Biochemist: The target is a bacterial phage GP46 family protein, with this sequence: MDAGIDPTTGDLTGQRINTLANAVYIRLMTPLGTWWKDPTLGSRLHELRREKDRPRVGILAKQYAEQALQPLLDDDRAKAITVTVEQPHNGWLFLHIEIMDATGNPQVFRQPVRVI

The starting minibinder is: DDEFFRELFDSPEDLEQLRRIVFDILEEMAEDREGESEEDFRELVRQLRNLFRQGEEYFRRNAGQ

Predicted starting complex, target first:
């Protein structure tokens, strides 16, 4: 039996995931229409896989992310959302997401998207 | 945060279906590109693993008394 070292005592233990972060990642990662509890939760980002890494893909990724996160604005969990795109042309695209949360504090998220 | 899980999931089955959906996507994103794994992707995986671990703990606490 090897109990090993508990690697979570520093960063993972005792810390809660931010409620806003949970909502952002789940809405971006879940393919729209696939979750039986709420088929309207999710994004179309998965549709960009296997696309050529052209500038048009970055425009779509920004639009899809904005669409997926719109409910956070509608529900007043966010006051403002800004999405920008980085395309290093290595099979990944990165969304930089800046959210002004409900208390007026800025929070930043970086979402990788596989495009090739 | 217990409120995130209470408001979004009615049952542990809802959580488990979502976990399967999300991790299937993560596996496809990692497919055949291990030599080019990005730090941002590893962080995303860690965040999602932590999210679902917290969800399982939430339902475990609320299944008993």
């Amino acid at each position: 039996m090897d109990a090993g070292i508990d690697p979570t005592t520093g960063d993972l233990t005792g810390q809660r995931i931010n409620t806003l972060a949970n909502a952002v990642y789940i809405r971006l990662m879940t393919p729209l229409g696939t979750w039986w509890k709420d088929p309207t939760l999710g994004s179309r980002l998965h549709e960009l896989r296997r696309e050529k890494d052209r500038p048009r893909v970055g425009i779509l990724a920004k639009q899809y992310a904005e669409q997926a996160l719109q409910p956070l604005l509608d529900d007043d969990r966010a006051k403002a959302i800004t999405v920008t795109v980085e395309q290093p042309h290595n099979g990944w695209l990165f969304l930089h997401i800046e959210i002004m949360d409900a208390t007026g504090n800025p929070q930043v998220f970086r979402q990788p998207v596989r495009v090739i | 945060d217990d409120e995130f899980f209470r408001e979004l999931f009615d049952s542990p089955e809802d959580l488990e279906q979502l976990r399967r959906i999300v991790f299937d996507i993560l596996e496809e994103m990692a497919e055949d590109r291990e030599g080019e794994s990005e730090e941002d992707f590893r962080e995303l995986v860690r965040q999602l693993r932590n999210l679902f671990r917290q969800g399982e703990e939430y339902f475990r606490r609320n299944a008993g008394q």

Structural biologist: Every structure and binding outcome here is a computed prediction rather than a measurement.

Biochemist: If Val22→Trp is made in the binder's second helix, would you call the result a stronger or weaker binder?

Structural biologist: Val22 rests against target Met29. With tryptophan, the prediction is far weaker, so the starting design remains our baseline. The ring reaches target Tyr25, Ile26 and Met29 and hydrogen-bonds to Thr30, but binder Leu8 and Asp14 lose backbone hydrogen bonds to the target. The extra bulk probably disturbs the fit beyond its own site.

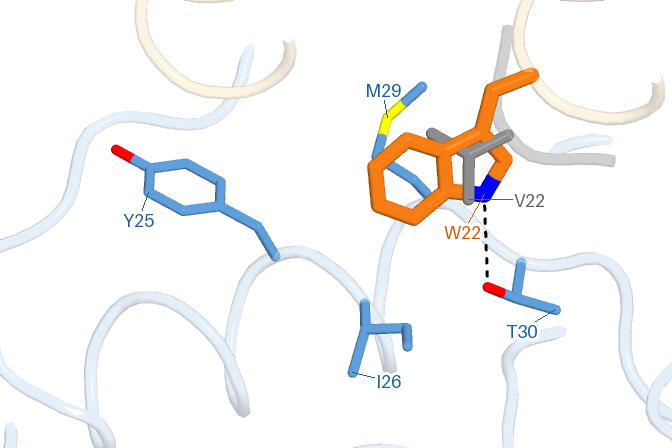
Val22→Trp is shown with the old side chain in gray, the new one in orange, and target Tyr25, Ile26, Met29 and Thr30 in blue. Throughout, dashed lines are the polar contacts of just the one model drawn; the text follows the consensus of the predictions, so the two can differ.

Biochemist: How would you tag Leu18→Gly, in the same helix: better, worse or a tie?

Structural biologist: Leu18 nestles among target Ile26, Thr30 and Trp35. The design is predicted to be far worse. Glycine only grazes target Trp35 and Trp36. Removing the side chain likely leaves a hollow in the hydrophobic interface, and glycine also tends to destabilize helices.

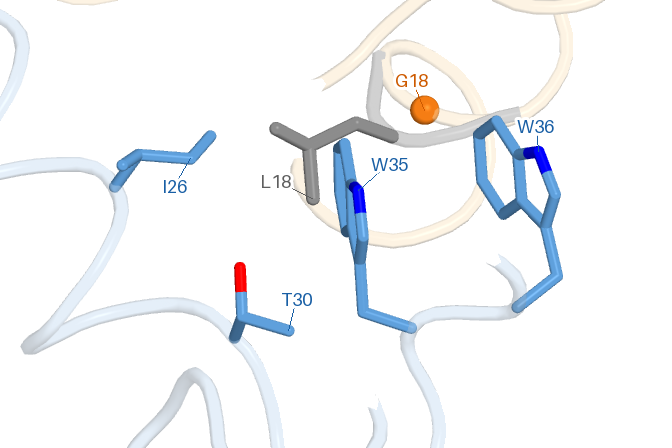
Leu18→Gly is shown with target Ile26, Thr30, Trp35 and Trp36.

Biochemist: Is Leu18→Phe likely to reinforce the interaction?

Structural biologist: This replaces the same leucine against target Ile26, Thr30 and Trp35, and the modelled interaction is badly undermined. Phenylalanine keeps those neighbors and adds target Leu41, while binder Leu8 loses its packing against target Trp35. Together with the glycine result, that suggests the site needs leucine's size and shape as well as its hydrophobicity.

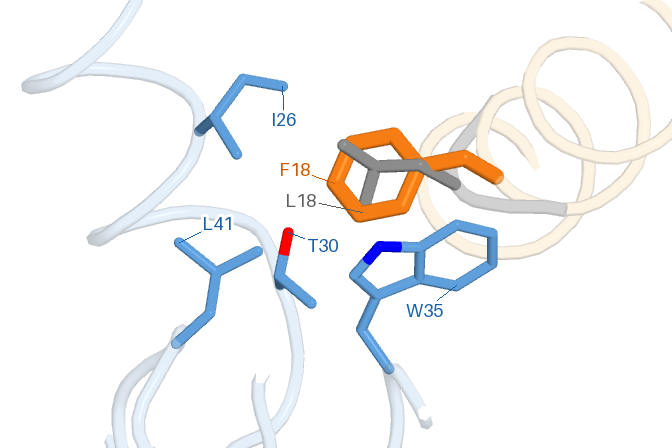
Leu18→Phe appears beside target Ile26, Thr30, Trp35 and Leu41.

Biochemist: What happens to affinity with Gln17→Ile, next door?

Structural biologist: Gln17 lies against target Trp35 and Trp36 and hydrogen-bonds to the Trp36 backbone. Predicted affinity holds about steady, and the baseline keeps glutamine. Isoleucine retains only the Trp35 contact, so the links to Trp36 seem dispensable. The backbone hydrogen bonds lost with Val22→Trp disappear here too, so their loss alone is unlikely to explain that decline.

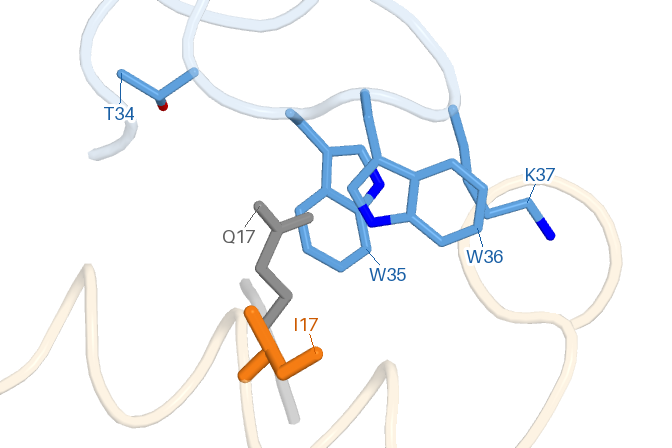
Gln17→Ile is shown with target Thr34, Trp35, Trp36 and Lys37.

Biochemist: If we introduce Arg33→Tyr, in the loop between the second and third helices, should we expect the binder to improve?

Structural biologist: Arg33 sits against target Arg114. Expect no meaningful change, so arginine stays. Tyrosine makes the same contact, which suggests that the positive charge at this binder position matters little.

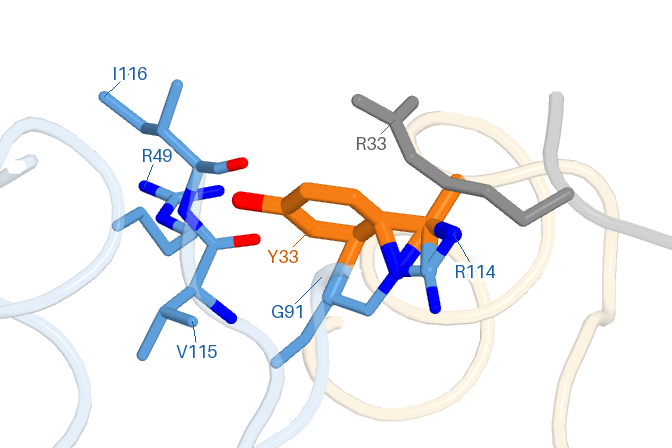
Arg33→Tyr appears with target Arg49, Gly91, Arg114, Val115 and Ile116.

Biochemist: Should I prioritize Glu36→Leu, in that same loop, when choosing binders to make?

Structural biologist: Glu36 only brushes target Trp92. Yes, prioritize it: predicted binding rises, and this design becomes the baseline. Leucine settles against target Trp92, Phe94 and Pro112. Binder Glu34 and Gly35 also gain backbone hydrogen bonds to target Trp92 and Asn90, respectively, though some packing is lost elsewhere. A patch of aromatic rings and proline probably suits leucine because it can be buried without the cost of stripping water from a carboxylate.

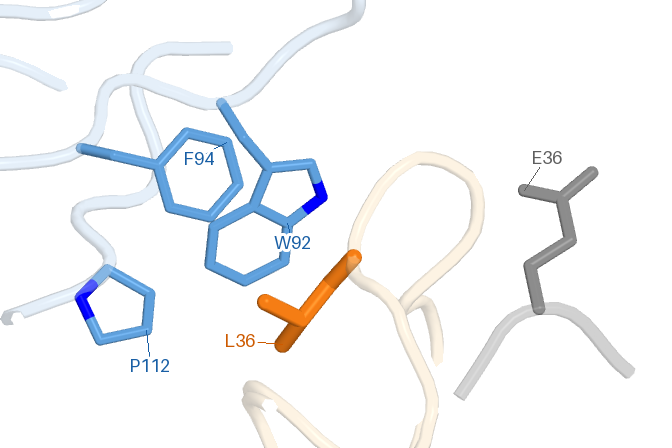
Glu36→Leu is shown with target Trp92, Phe94 and Pro112, the old binder laid onto the new pose.

Biochemist: With Leu36 in place, does Phe4→Ile in the first helix give a stronger or weaker binder?

Structural biologist: Phe4 lies over target Asn22 and Ala23. The design is predicted to be much weaker. Isoleucine touches the same residues, and binder Glu7 and Asp10 even gain salt bridges to target Arg77 and Lys37, so the contacts don't explain the drop. Perhaps a flat ring covers this surface better than a branched side chain.

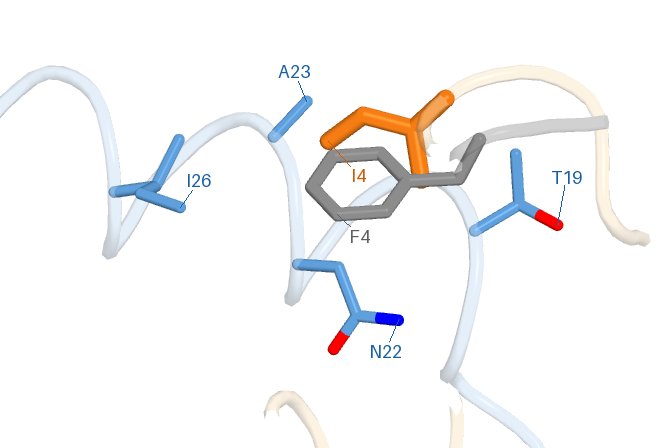
Phe4→Ile appears beside target Thr19, Asn22, Ala23 and Ile26.

Biochemist: Is Leu44→Tyr, in the third helix, better, worse or a tie?

Structural biologist: Leu44 fits against target Tyr25, Met29 and Pro112. The prediction is far worse than the baseline. Tyrosine keeps Pro112 and both touches and hydrogen-bonds to target Gln111, but it leaves Tyr25 and Met29. The new polar bond apparently cannot make up for the nonpolar packing lost against that target helix.

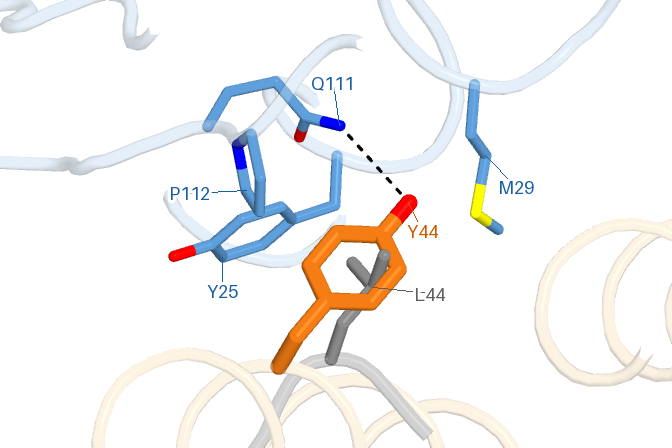
Leu44→Tyr is shown with target Tyr25, Met29, Gln111 and Pro112.

Biochemist: Back in the loop, is Arg33→Met likely to reinforce the interaction?

Structural biologist: In the current baseline, Arg33 only skims target Trp92 and Arg114. No, the modelled interaction is left much as it is, and the mutation is not kept. Methionine has just a glancing contact with Trp92. Since tyrosine also makes little difference, this side chain probably contributes little to the interface.

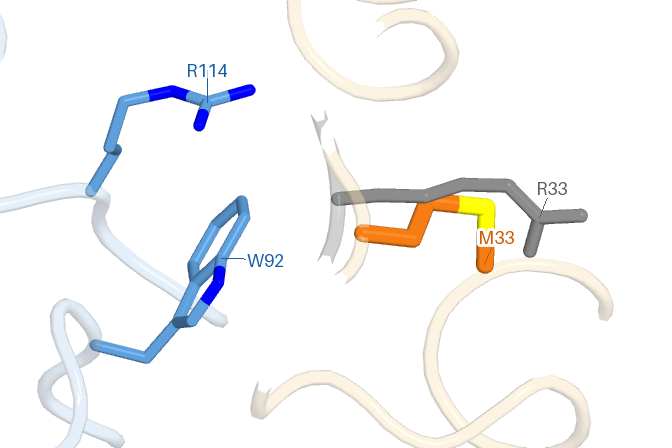
Arg33→Met appears near target Trp92 and Arg114.

Biochemist: What does Gly35→Leu, further along the loop, do to affinity?

Structural biologist: Gly35 makes a backbone hydrogen bond to target Asn90. Predicted affinity falls, so glycine stays. Leucine leans on Asn90 without that bond, and the backbone hydrogen bond between binder Asp32 and target Arg114 goes too. Glycine can adopt backbone angles that are costly for other residues, and the loop may need that freedom to place its hydrogen bonds.

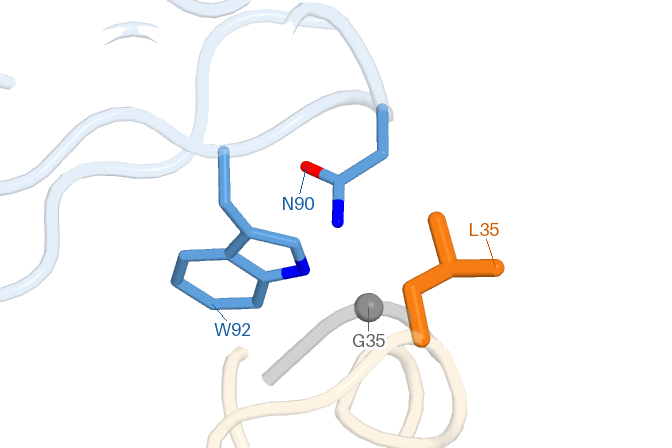
Gly35→Leu is shown with target Asn90 and Trp92.

Biochemist: Should we expect an improvement from Phe5→Tyr, in the first helix?

Structural biologist: Phe5 has only a marginal contact with target Asn22. No, expect about the same binding, with the baseline unchanged. Tyrosine is just as loosely engaged there, and binder Gln54 loses its hydrogen bond to Asn22 at no evident cost. The position seems peripheral enough to accommodate a hydroxyl.

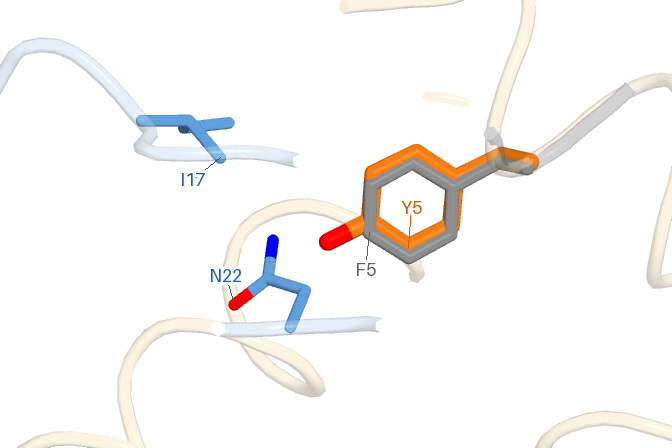
Phe5→Tyr appears near target Ile17 and Asn22.

Biochemist: Does Asp14→Glu, in the second helix, deserve priority?

Structural biologist: Asp14 touches target Lys37 and makes a backbone hydrogen bond to target Trp35. There is no particular reason to favor it: predicted binding is essentially unchanged, and aspartate stays. Glutamate keeps both contacts and adds a salt bridge to Lys37, as does binder Asp10. Charge pairs open to water often bring little net gain, which may be the case here.

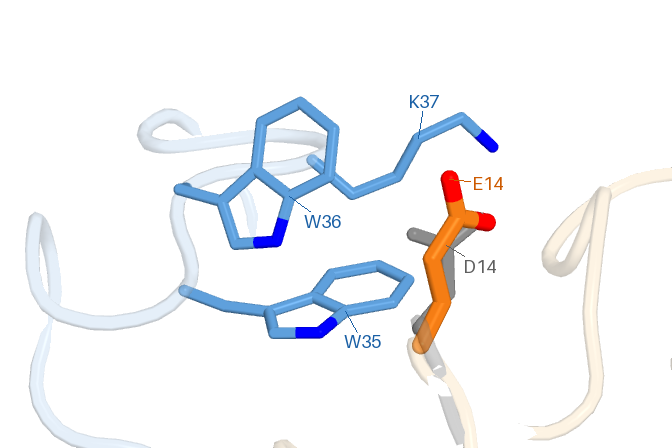
Asp14→Glu is shown with target Trp35, Trp36 and Lys37.

Biochemist: Would you call the binder stronger or weaker with Asp32→Trp, in the loop after that helix?

Structural biologist: Asp32 forms a backbone hydrogen bond to target Arg114. The prediction is far weaker. Tryptophan lies against target Trp92 and Arg114, and the backbone bond switches to Trp92. Farther away, binder Leu8 loses its hold on target Trp35 and Lys37. Fitting in the large ring may unsettle the rest of the binder, and losing a negative charge beside Arg114 could add to the cost.

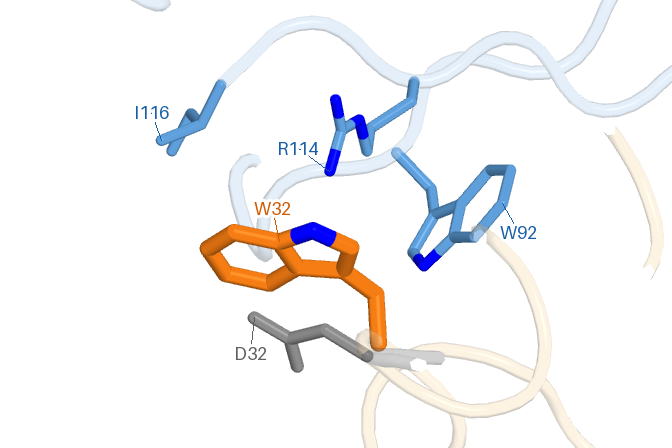
Asp32→Trp appears beside target Trp92, Arg114 and Ile116.

Biochemist: Which tag fits Leu44→Lys: better, worse or a tie?

Structural biologist: This again removes the leucine touching target Tyr25, Met29 and Pro112, and the computed outcome is far worse. Lysine keeps Pro112 and hydrogen-bonds to target Gln111, while the binder shifts on the target. Like tyrosine, it gives up Tyr25 and Met29, which points to that hydrophobic packing as what matters here. Partly burying a charge may be a further penalty.

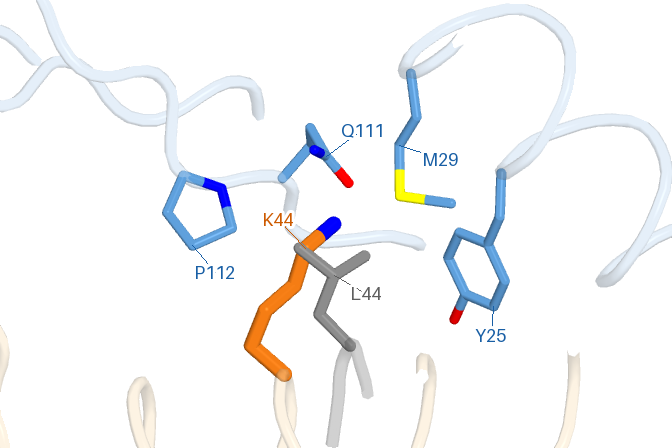
Leu44→Lys is shown with target Tyr25, Met29, Gln111 and Pro112.

Biochemist: Is the interaction likely to be reinforced by Asp1→Ser, at the binder's N-terminus?

Structural biologist: In the baseline, Asp1 has no consistent partner on the target. Yes, the interaction is predicted to be reinforced, and Ser1 joins Leu36 in the new baseline. Serine merely grazes target Thr19, so the contacts don't account for the gain. Removing a negative charge or altering the start of the first helix might help, but that is conjecture.

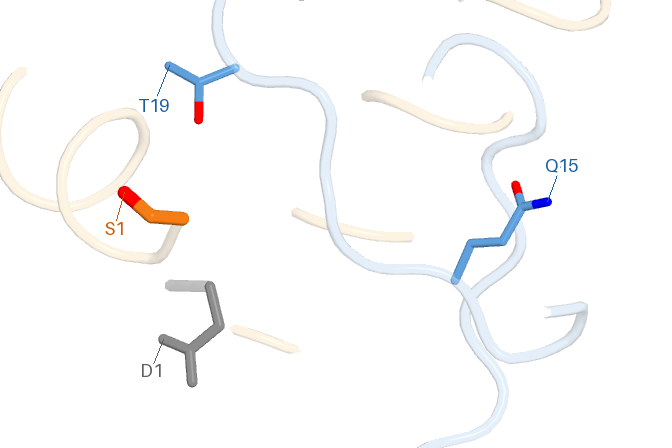
Asp1→Ser appears near target Gln15 and Thr19.

Biochemist: What happens to affinity when Asp24→Arg is introduced into the second helix?

Structural biologist: Asp24 makes no lasting contact with the target. Predicted affinity stays about level, so the baseline stands. Arginine finds no partner either, and the charge reversal is presumably tolerated because the position lies outside the interface.

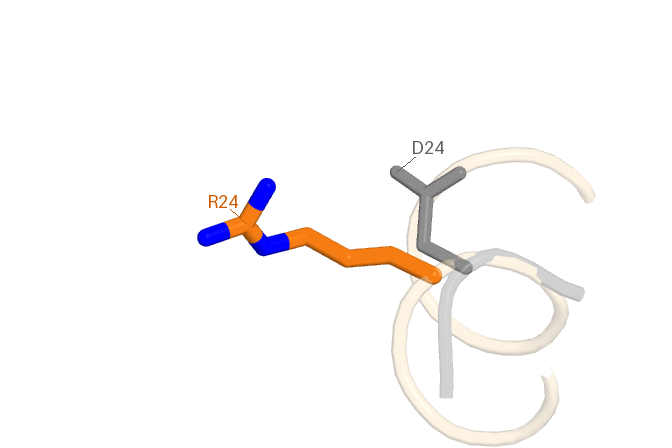
Asp24→Arg is shown with no target residue close enough to be drawn.

Biochemist: If we introduce Leu51→Gln into the third helix, should the binder improve?

Structural biologist: Leu51 presses against target Asn22 and Ile26. No, expect a steep decline. The binder can no longer be placed reliably on the target, so I can't describe new contacts. Glutamine is close to leucine in size, so the likely trouble is a polar amide where Ile26 favors a nonpolar partner.

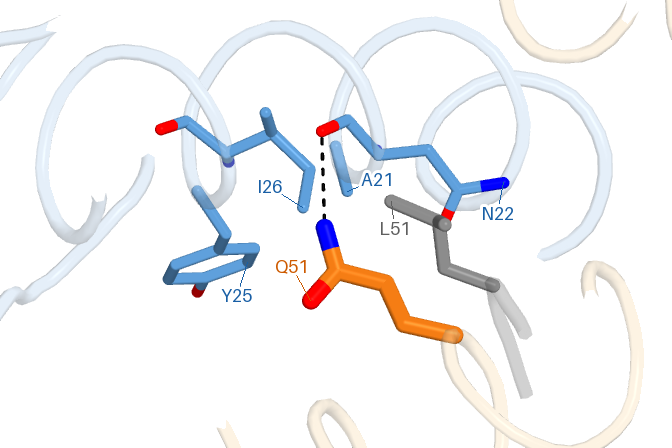
Leu51→Gln is shown with target Ala21, Asn22, Tyr25 and Ile26.

Biochemist: Which design ranks best overall?

Structural biologist: The one carrying Glu36→Leu and Asp1→Ser. It is predicted to bind far better than the start, and its interface is modelled with confidence. Its sequence is: SDEFFRELFDSPEDLEQLRRIVFDILEEMAEDREGLSEEDFRELVRQLRNLFRQGEEYFRRNAGQ

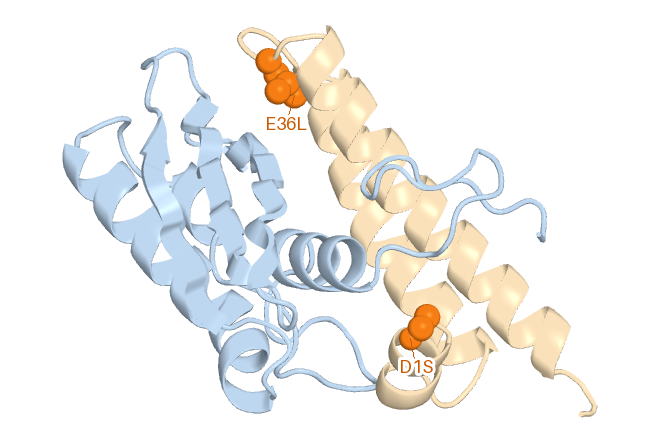
The whole final complex is shown with the target in pale blue, the binder in pale orange, and the side chains that differ from the start as orange spheres.

Biochemist: So what does this target want from a binder?

Structural biologist: The predictions favor closely fitted hydrophobic side chains. Along the target helix from Asn22 to Met29, that means the binder's aromatic Phe4, compact Val22, and leucines at 18, 44 and 51, with Leu18 also reaching target Trp35. They also favor binder Leu36 on the patch of target Trp92, Phe94 and Pro112, in a loop that keeps Gly35 and Asp32 and their backbone hydrogen bonds. Serine is preferred to aspartate at binder position 1, for unclear reasons, while positions 5, 14, 17, 24 and 33 tolerate the mutations tried without benefit.

The predictions argue against hollowing out binder position 18, putting large rings at 18, 22, 32 or 44, and placing polar or charged groups at 44 or 51. Extra contacts are a poor guide on their own, since several designs gain hydrogen bonds or salt bridges and are still expected to bind far more weakly.